# Shaping a nanobody against a DUF6514 family protein

The starting design is a 122-residue nanobody directed at a DUF6514 family protein from Eubacteriales, whose sequence here may represent a single domain.

Target: MQYLYRPNECQMTFQEAGARQVYGIDCYRRDRKDAPPVAQYRDVSIDRGEMDRLADRCNRGQLDPLQLEDVILDAIL

Starting nanobody: QVQLQESGGGSVQPGGSLTLSCAASGYTIRFRPVGWFRQAPGKENEGVAAIFNLYDDTTYADSVKGRFTISRDNAKDTVYLRMNSLKPEDTAIYYCASDGGGPSPTIEFDYWGQGTQVTVSS

Here is the predicted structure of the unmutated complex.
Amino acid sequence: MQYLYRPNECQMTFQEAGARQVYGIDCYRRDRKDAPPVAQYRDVSIDRGEMDRLADRCNRGQLDPLQLEDVILDAIL
Amino acid sequence: QVQLQESGGGSVQPGGSLTLSCAASGYTIRFRPVGWFRQAPGKENEGVAAIFNLYDDTTYADSVKGRFTISRDNAKDTVYLRMNSLKPEDTAIYYCASDGGGPSPTIEFDYWGQGTQVTVSS
Repeated sequence: MQYLYRPNECQMTFQEAGARQVYGIDCYRRDRKDAPPVAQYRDVSIDRGEMDRLADRCNRGQLDPLQLEDVILDAIL
Repeated sequence: QVQLQESGGGSVQPGGSLTLSCAASGYTIRFRPVGWFRQAPGKENEGVAAIFNLYDDTTYADSVKGRFTISRDNAKDTVYLRMNSLKPEDTAIYYCASDGGGPSPTIEFDYWGQGTQVTVSS
């Protein structure tokens, strides 16, 4: 399959409430890992392990990135 | 093209309630933090409340905790700010803002609405 899924990590800052880490998932083309992801969801969960497991499942299942949003929603909700 | 539009502002007496709405178009808000900010006359812009991630985690400024509640309806791409027990110091223009989705490792509130006026006075 031509895609690779990896968790991502972003910091969200909201005034003096401080910074929070949020985690999501990226999809890259395997032949263009240096290019920007072809799909990106940055604000999915505060649980890194949840995104690690989701990325592993997407890679093993060779998910088409057009289905990524539905897979995220099924996994979380 | 992302657009945010606030509504629901108005005038109320102290102790009253208002609910603000922020309708998004041009993208789905479900995967982006949304925040409410306000600017009172003679004061700097201040963050009021934010909602983020698929679990709808929230954060609030200390000045509004227990009085204001942020929520969202992802089917309508709309975020709400329910304001109870309003005080004269809550008088401000209220803006909603959302993350623009840049490549930065930091989520920032880049897209802003036009604002809606809330006035609390006797």

Nothing here was measured: every structure and every outcome is a computed prediction. Residues are numbered sequentially along each chain, without an antibody numbering scheme.

The nanobody's CDR1 rests on a target helix, with R30 against L73 and F31 among Y41, V44, E69, I72 and L73. CDR2 follows a target loop, where binder L54 pairs its backbone with V44, while binder F52 covers the strand residues M12, R20 and V22. CDR3 runs along target Q11 and forms a salt bridge from D99 to target R42. Each trial mutates the incumbent, the best design so far.

## 1. What does P105Y do in CDR3?

The variant is expected to be a stronger binder and becomes the incumbent. Proline offers only a backbone hydrogen bond with target Q11. Tyrosine keeps it, lies against target N8, C10 and D26, and hydrogen-bonds to D26 and Q40. A ring tipped with a hydroxyl seems well suited to this partly polar strand surface.

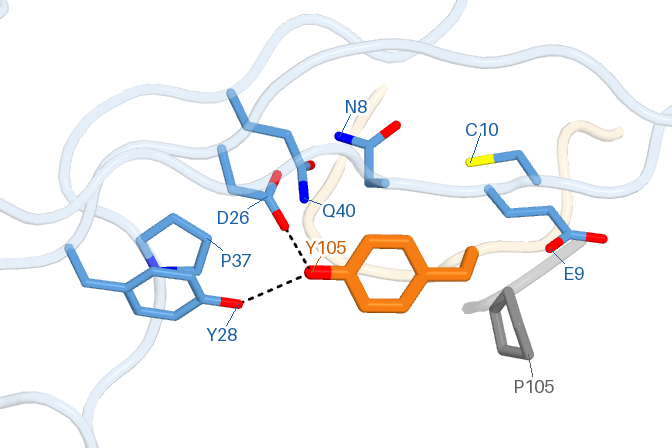
P105Y near target N8, C10, D26 and Q40, with the old side chain gray, the new one orange and target residues blue. Dashes in these pictures mark polar contacts in a single prediction; the text goes by what most predictions agree on, which may be fewer bonds.

## 2. How does R30P fare in CDR1?

Predicted affinity falls sharply. Arginine leans on target L73, whereas proline only grazes E69. Binder F31 also loses E69, although L54 picks up I72. Proline probably lacks the reach to cover the helix and may distort the loop.

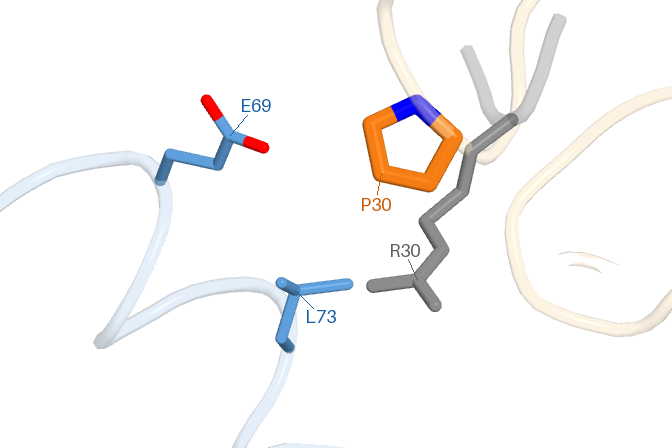
R30P beside target E69 and L73.

## 3. What happens with S104G?

Predicted binding is essentially unchanged, and the incumbent stays. Both residues hydrogen-bond to target R42 through the backbone, so the serine hydroxyl appears dispensable.

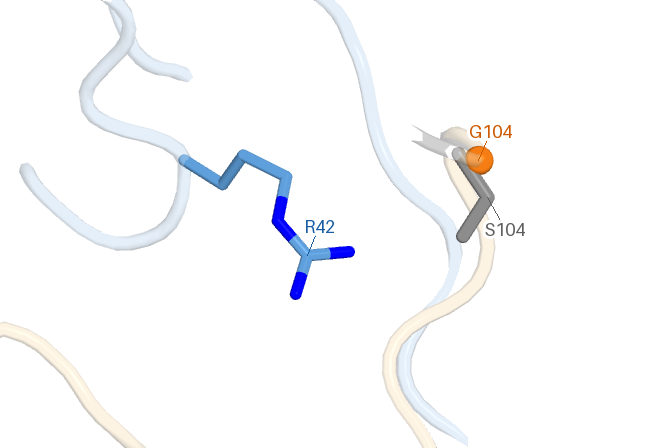
S104G next to target R42.

## 4. What comes of L54I in CDR2?

This is a predicted loss. Isoleucine retains leucine's backbone pairing with target V44 and its contact with V44 and I76, so the contacts do not explain the result. Branching closer to the backbone may fit less comfortably.

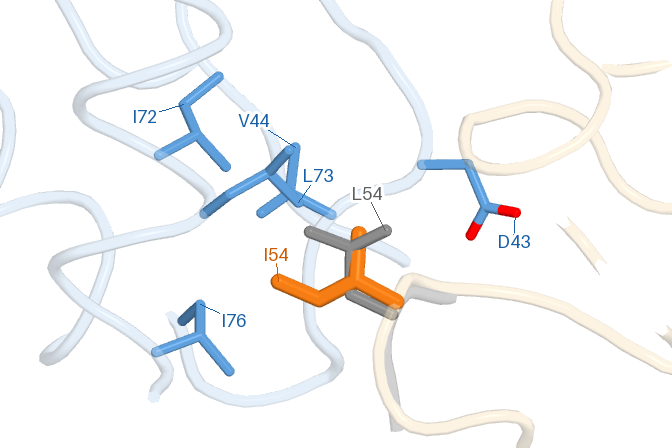
L54I among target V44, I72, L73 and I76.

## 5. What is the effect of F31V?

The variant is expected to be a much weaker binder. Valine still touches target Y41 and L73 but gives up E69 and I72. Binder T28 gains a hydrogen bond to E69 and L54 reaches I72, while F52 loses V22. The small side chain probably underfills the space the ring occupied.

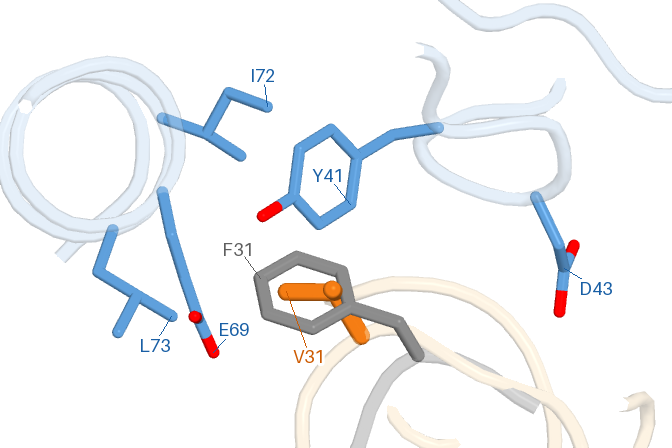
F31V with target Y41, E69, I72 and L73.

## 6. How does Y55R+D99E compare?

Predicted affinity holds about level, so neither mutation is kept. Arginine turns tyrosine's hydrogen bond with target E50 into a salt bridge, stays against I76 and bonds to its backbone. Glutamate preserves the salt bridge to target R42, and binder L54 gains L73. The added charge pairing brings no net benefit in this combination.

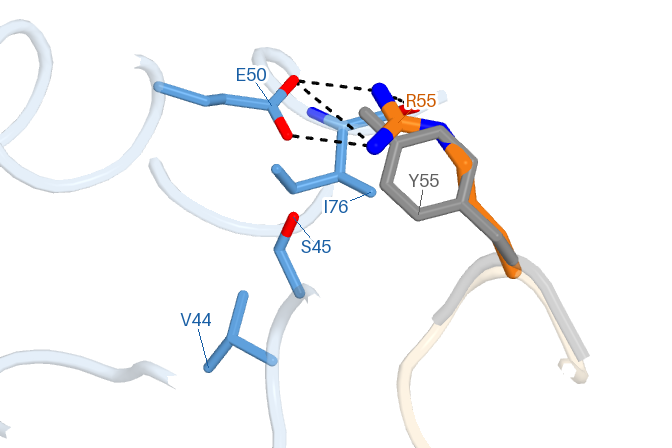
Y55R near target S45, E50 and I76.

## 7. Where does L54V lead?

Predicted affinity falls. Valine keeps the same backbone pairing and touches target V44 and I76, again leaving no lost contact to blame. Like isoleucine, it branches at the first side-chain carbon, which suggests that leucine's shape matters as well as its hydrophobicity.

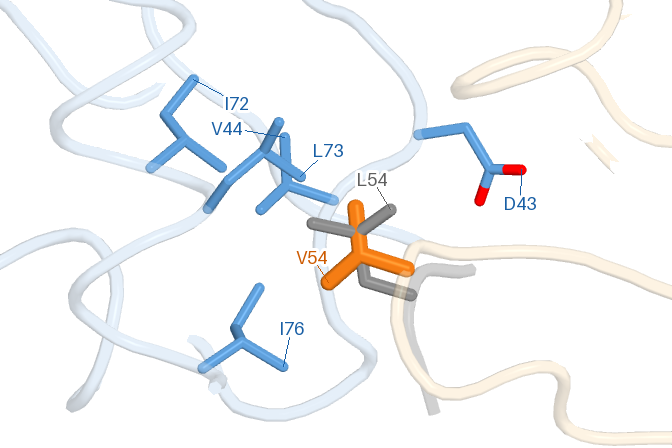
L54V among target V44, I72, L73 and I76.

## 8. What does A50F change?

The prediction is about the same, and alanine stays. Either residue contacts target F14. With the larger ring, binder F52 also meets F14, but framework F37 shifts from F14 to Q15. The bulk seems to redistribute packing without improving it.

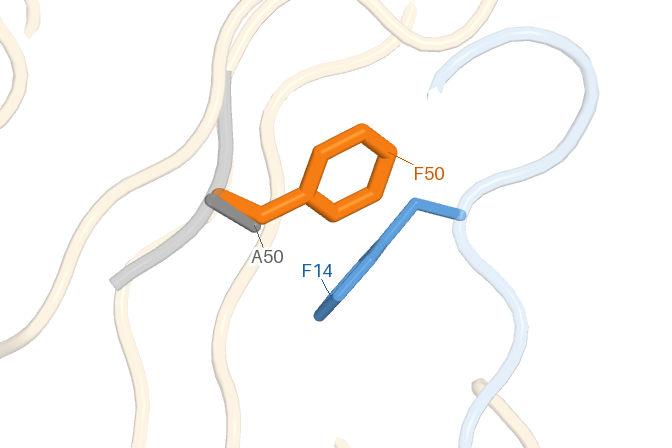
A50F facing target F14.

## 9. What follows from N53G+Y55R+S104G?

The result is a predicted gain, and all three mutations enter the incumbent. G53 keeps the backbone bond to target D43 while shedding asparagine's packing against D43, V44 and S45. R55 forms a salt bridge with target E50 and bonds to the I76 backbone, and G104 still holds R42. Binder F52 and D57 now reach I46, and L54 gains L73 as F31 loses it.

Glycine at 53 may let CDR2 settle closer. It is never tested alone, however, so the credit belongs to the combination.

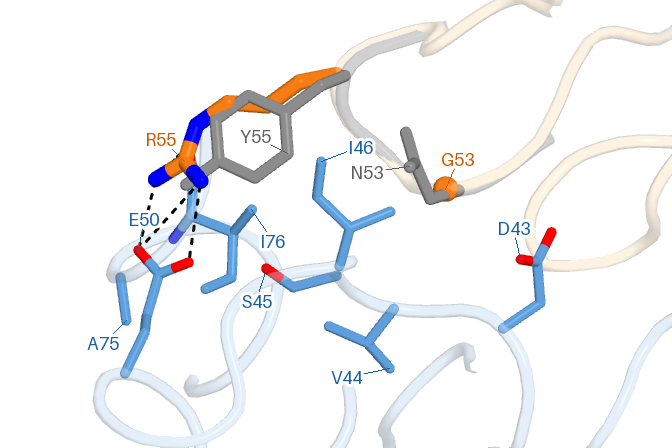
Y55R and N53G near target D43, V44, S45, I46, E50 and I76.

## 10. How does G53I+R55Y turn out?

A large loss is predicted, with no reliable binding pose from which to read new contacts. The incumbent uses these positions to hold target D43, E50 and I76. Tyrosine at 55 is tolerated in earlier designs, so suspicion falls on isoleucine crowding the target loop, though the pair does not isolate it.

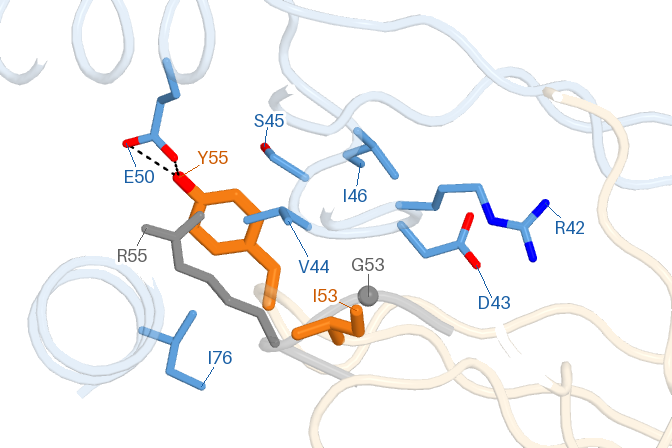
R55Y and G53I with target D43, V44, E50 and I76.

## 11. What about A50V+D57V?

Predicted affinity rises, and both valines join the incumbent. V50 touches target M12 as well as F14, while V57 takes over aspartate's contact with I46. Binder I107 adds packing against Q11, and F109 leaves F14. Both valines meet nonpolar partners, which plausibly helps, but their separate contributions are unknown.

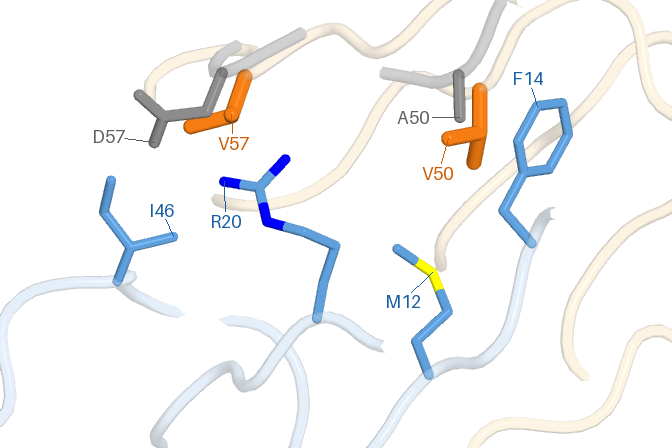
A50V and D57V with target M12, F14, R20 and I46.

## 12. What does L54H bring?

It brings a steep predicted loss. Histidine keeps target V44 and I76, trades L73 for S45 and hydrogen-bonds to E50. Meanwhile, binder R55 loses its hold on I76, and R32 loses its backbone bond to D43. A polar ring appears to suit this hydrophobic site poorly and to unsettle its neighbors.

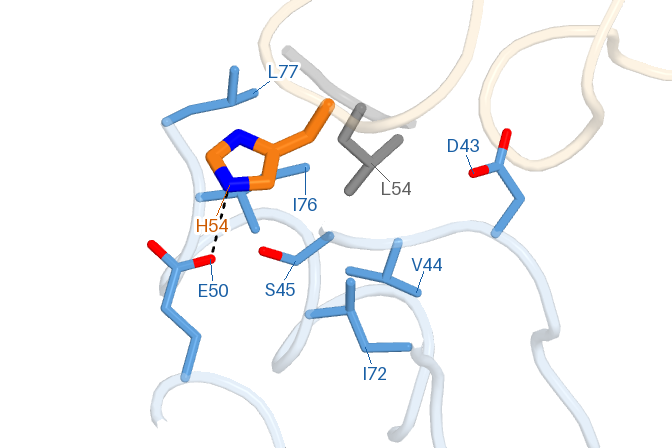
L54H near target V44, S45, E50 and I76.

## 13. How does F31I+G102S perform?

This variant is expected to bind far more weakly. I31 retains target Y41 and I72 but loses V44 and E69, whereas S102 keeps the backbone bond to R42. Binder R32 lets go of D43, and I107 no longer packs against Q11. Removing the ring is the likelier cause, given F31V, but serine may contribute.

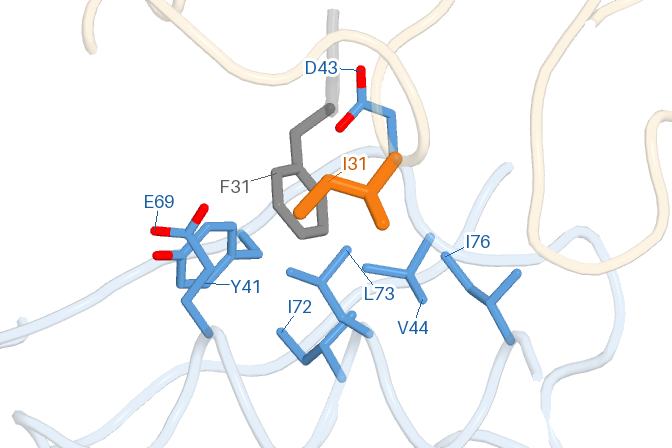
F31I among target Y41, V44, E69 and I72.

## 14. What results from G53R+D99E?

Predicted affinity drops steeply, and the model cannot place the nanobody with confidence. In the incumbent, G53 bonds to target D43 and D99 pairs with R42. Glutamate preserves that pairing in trial 6, so the likelier problem is arginine's bulk at 53, despite the acidic D43 nearby.

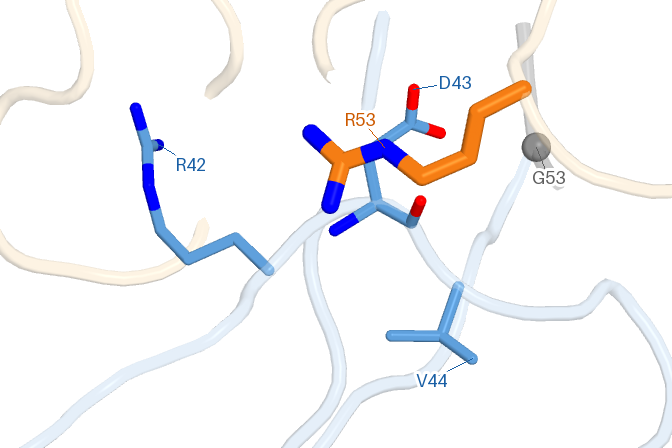
G53R near target R42, D43 and V44, with the variant laid onto the incumbent's pose.

## 15. What is the outcome of R30W+F52K?

The pair gives a large predicted loss and no trustworthy pose. It replaces the arginine on target L73 and the ring spanning M12, R20, V22 and I46. Lysine would put positive charge on a largely nonpolar patch beside R20, and tryptophan may fit the helix poorly. Either could be responsible.

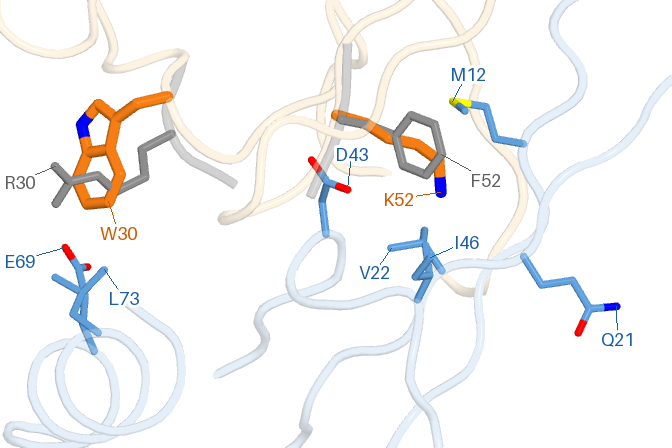
F52K and R30W near target M12, V22, I46 and L73, with the variant laid onto the incumbent's pose.

## 16. How does R32K+L54Q+R55S fare?

A much weaker binder is expected, and its placement is uncertain. Glutamine puts a polar group where leucine meets target V44, L73 and I76, and serine cannot form arginine's salt bridge with E50. Lysine could in principle keep R32's backbone bond to target D43. The mutations' individual effects cannot be separated.

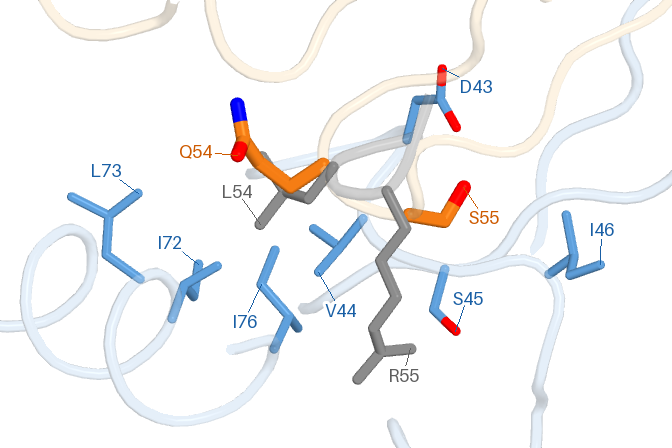
L54Q and R55S near target V44, L73 and I76.

## 17. What does R30N+L54P+T106S do?

Predicted affinity falls a long way. N30 leaves target L73 and only brushes E69. P54 still touches V44 and I76 but loses L73 and the backbone pairing, consistent with proline's lack of an amide hydrogen. S106 gives up threonine's backbone bond to R42, making only faint contact there and with Q11. Binder F31 also loses V44, and R32 and G53 release D43. With losses across the CDRs, no single mutation can be blamed.

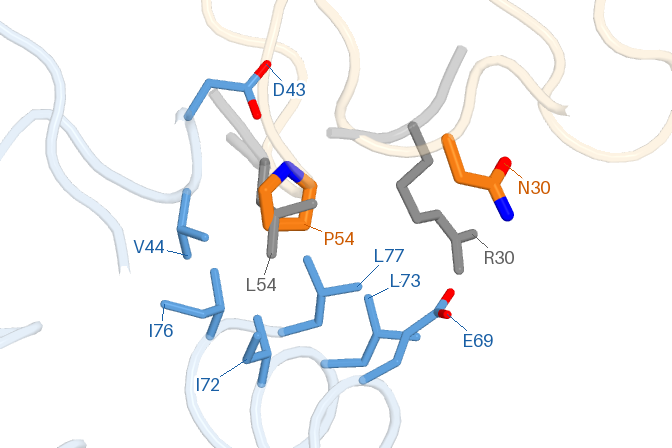
L54P and R30N with target V44, E69, L73 and I76.

## Which design comes out on top?

The best design comes from trial 11 and carries A50V+N53G+Y55R+D57V+S104G+P105Y. It has a confidently modelled interface and is expected to be a much stronger binder than the start.

Final nanobody: QVQLQESGGGSVQPGGSLTLSCAASGYTIRFRPVGWFRQAPGKENEGVAVIFGLRDVTTYADSVKGRFTISRDNAKDTVYLRMNSLKPEDTAIYYCASDGGGPGYTIEFDYWGQGTQVTVSS

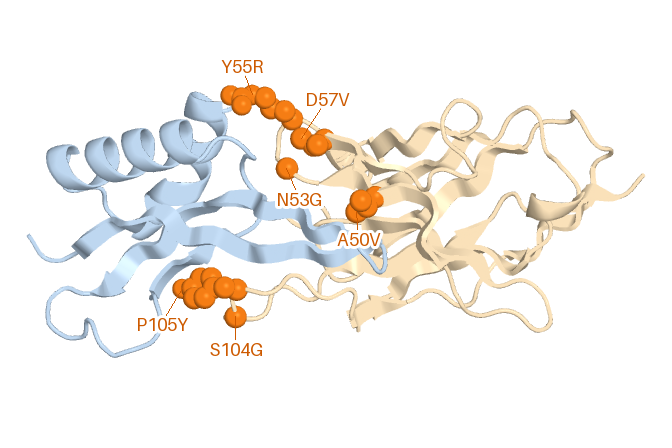
The whole final complex, with the target pale blue, the binder pale orange and side chains that differ from the start as orange spheres.

## What does this target want from a binder?

The predictions favor close hydrophobic packing where the target's loop meets its helix: phenylalanine at binder 31 against Y41, V44 and I72, and leucine at 54 against V44, L73 and I76. They also favor keeping R30 over target L73 and F52 over M12 and V22. Along the target's strands, tyrosine at 105 is the one isolated predicted gain, combining packing with hydrogen bonds to D26 and Q40.

Backbone bonds to target Q11, R42, D43 and V44 run through the interface, alongside salt bridges from binder 55 to E50 and from 99 to R42. Glycine at 53 with arginine at 55 and glycine at 104 is favored as a group, as are the valines at 50 and 57 on nonpolar surface.

The predictions argue against proline at 30, smaller aliphatic residues at 31, and β-branched or polar replacements at 54. Large side chains at 53, lysine at 52 and proline at 54 also look risky, though that evidence comes only from combined mutations.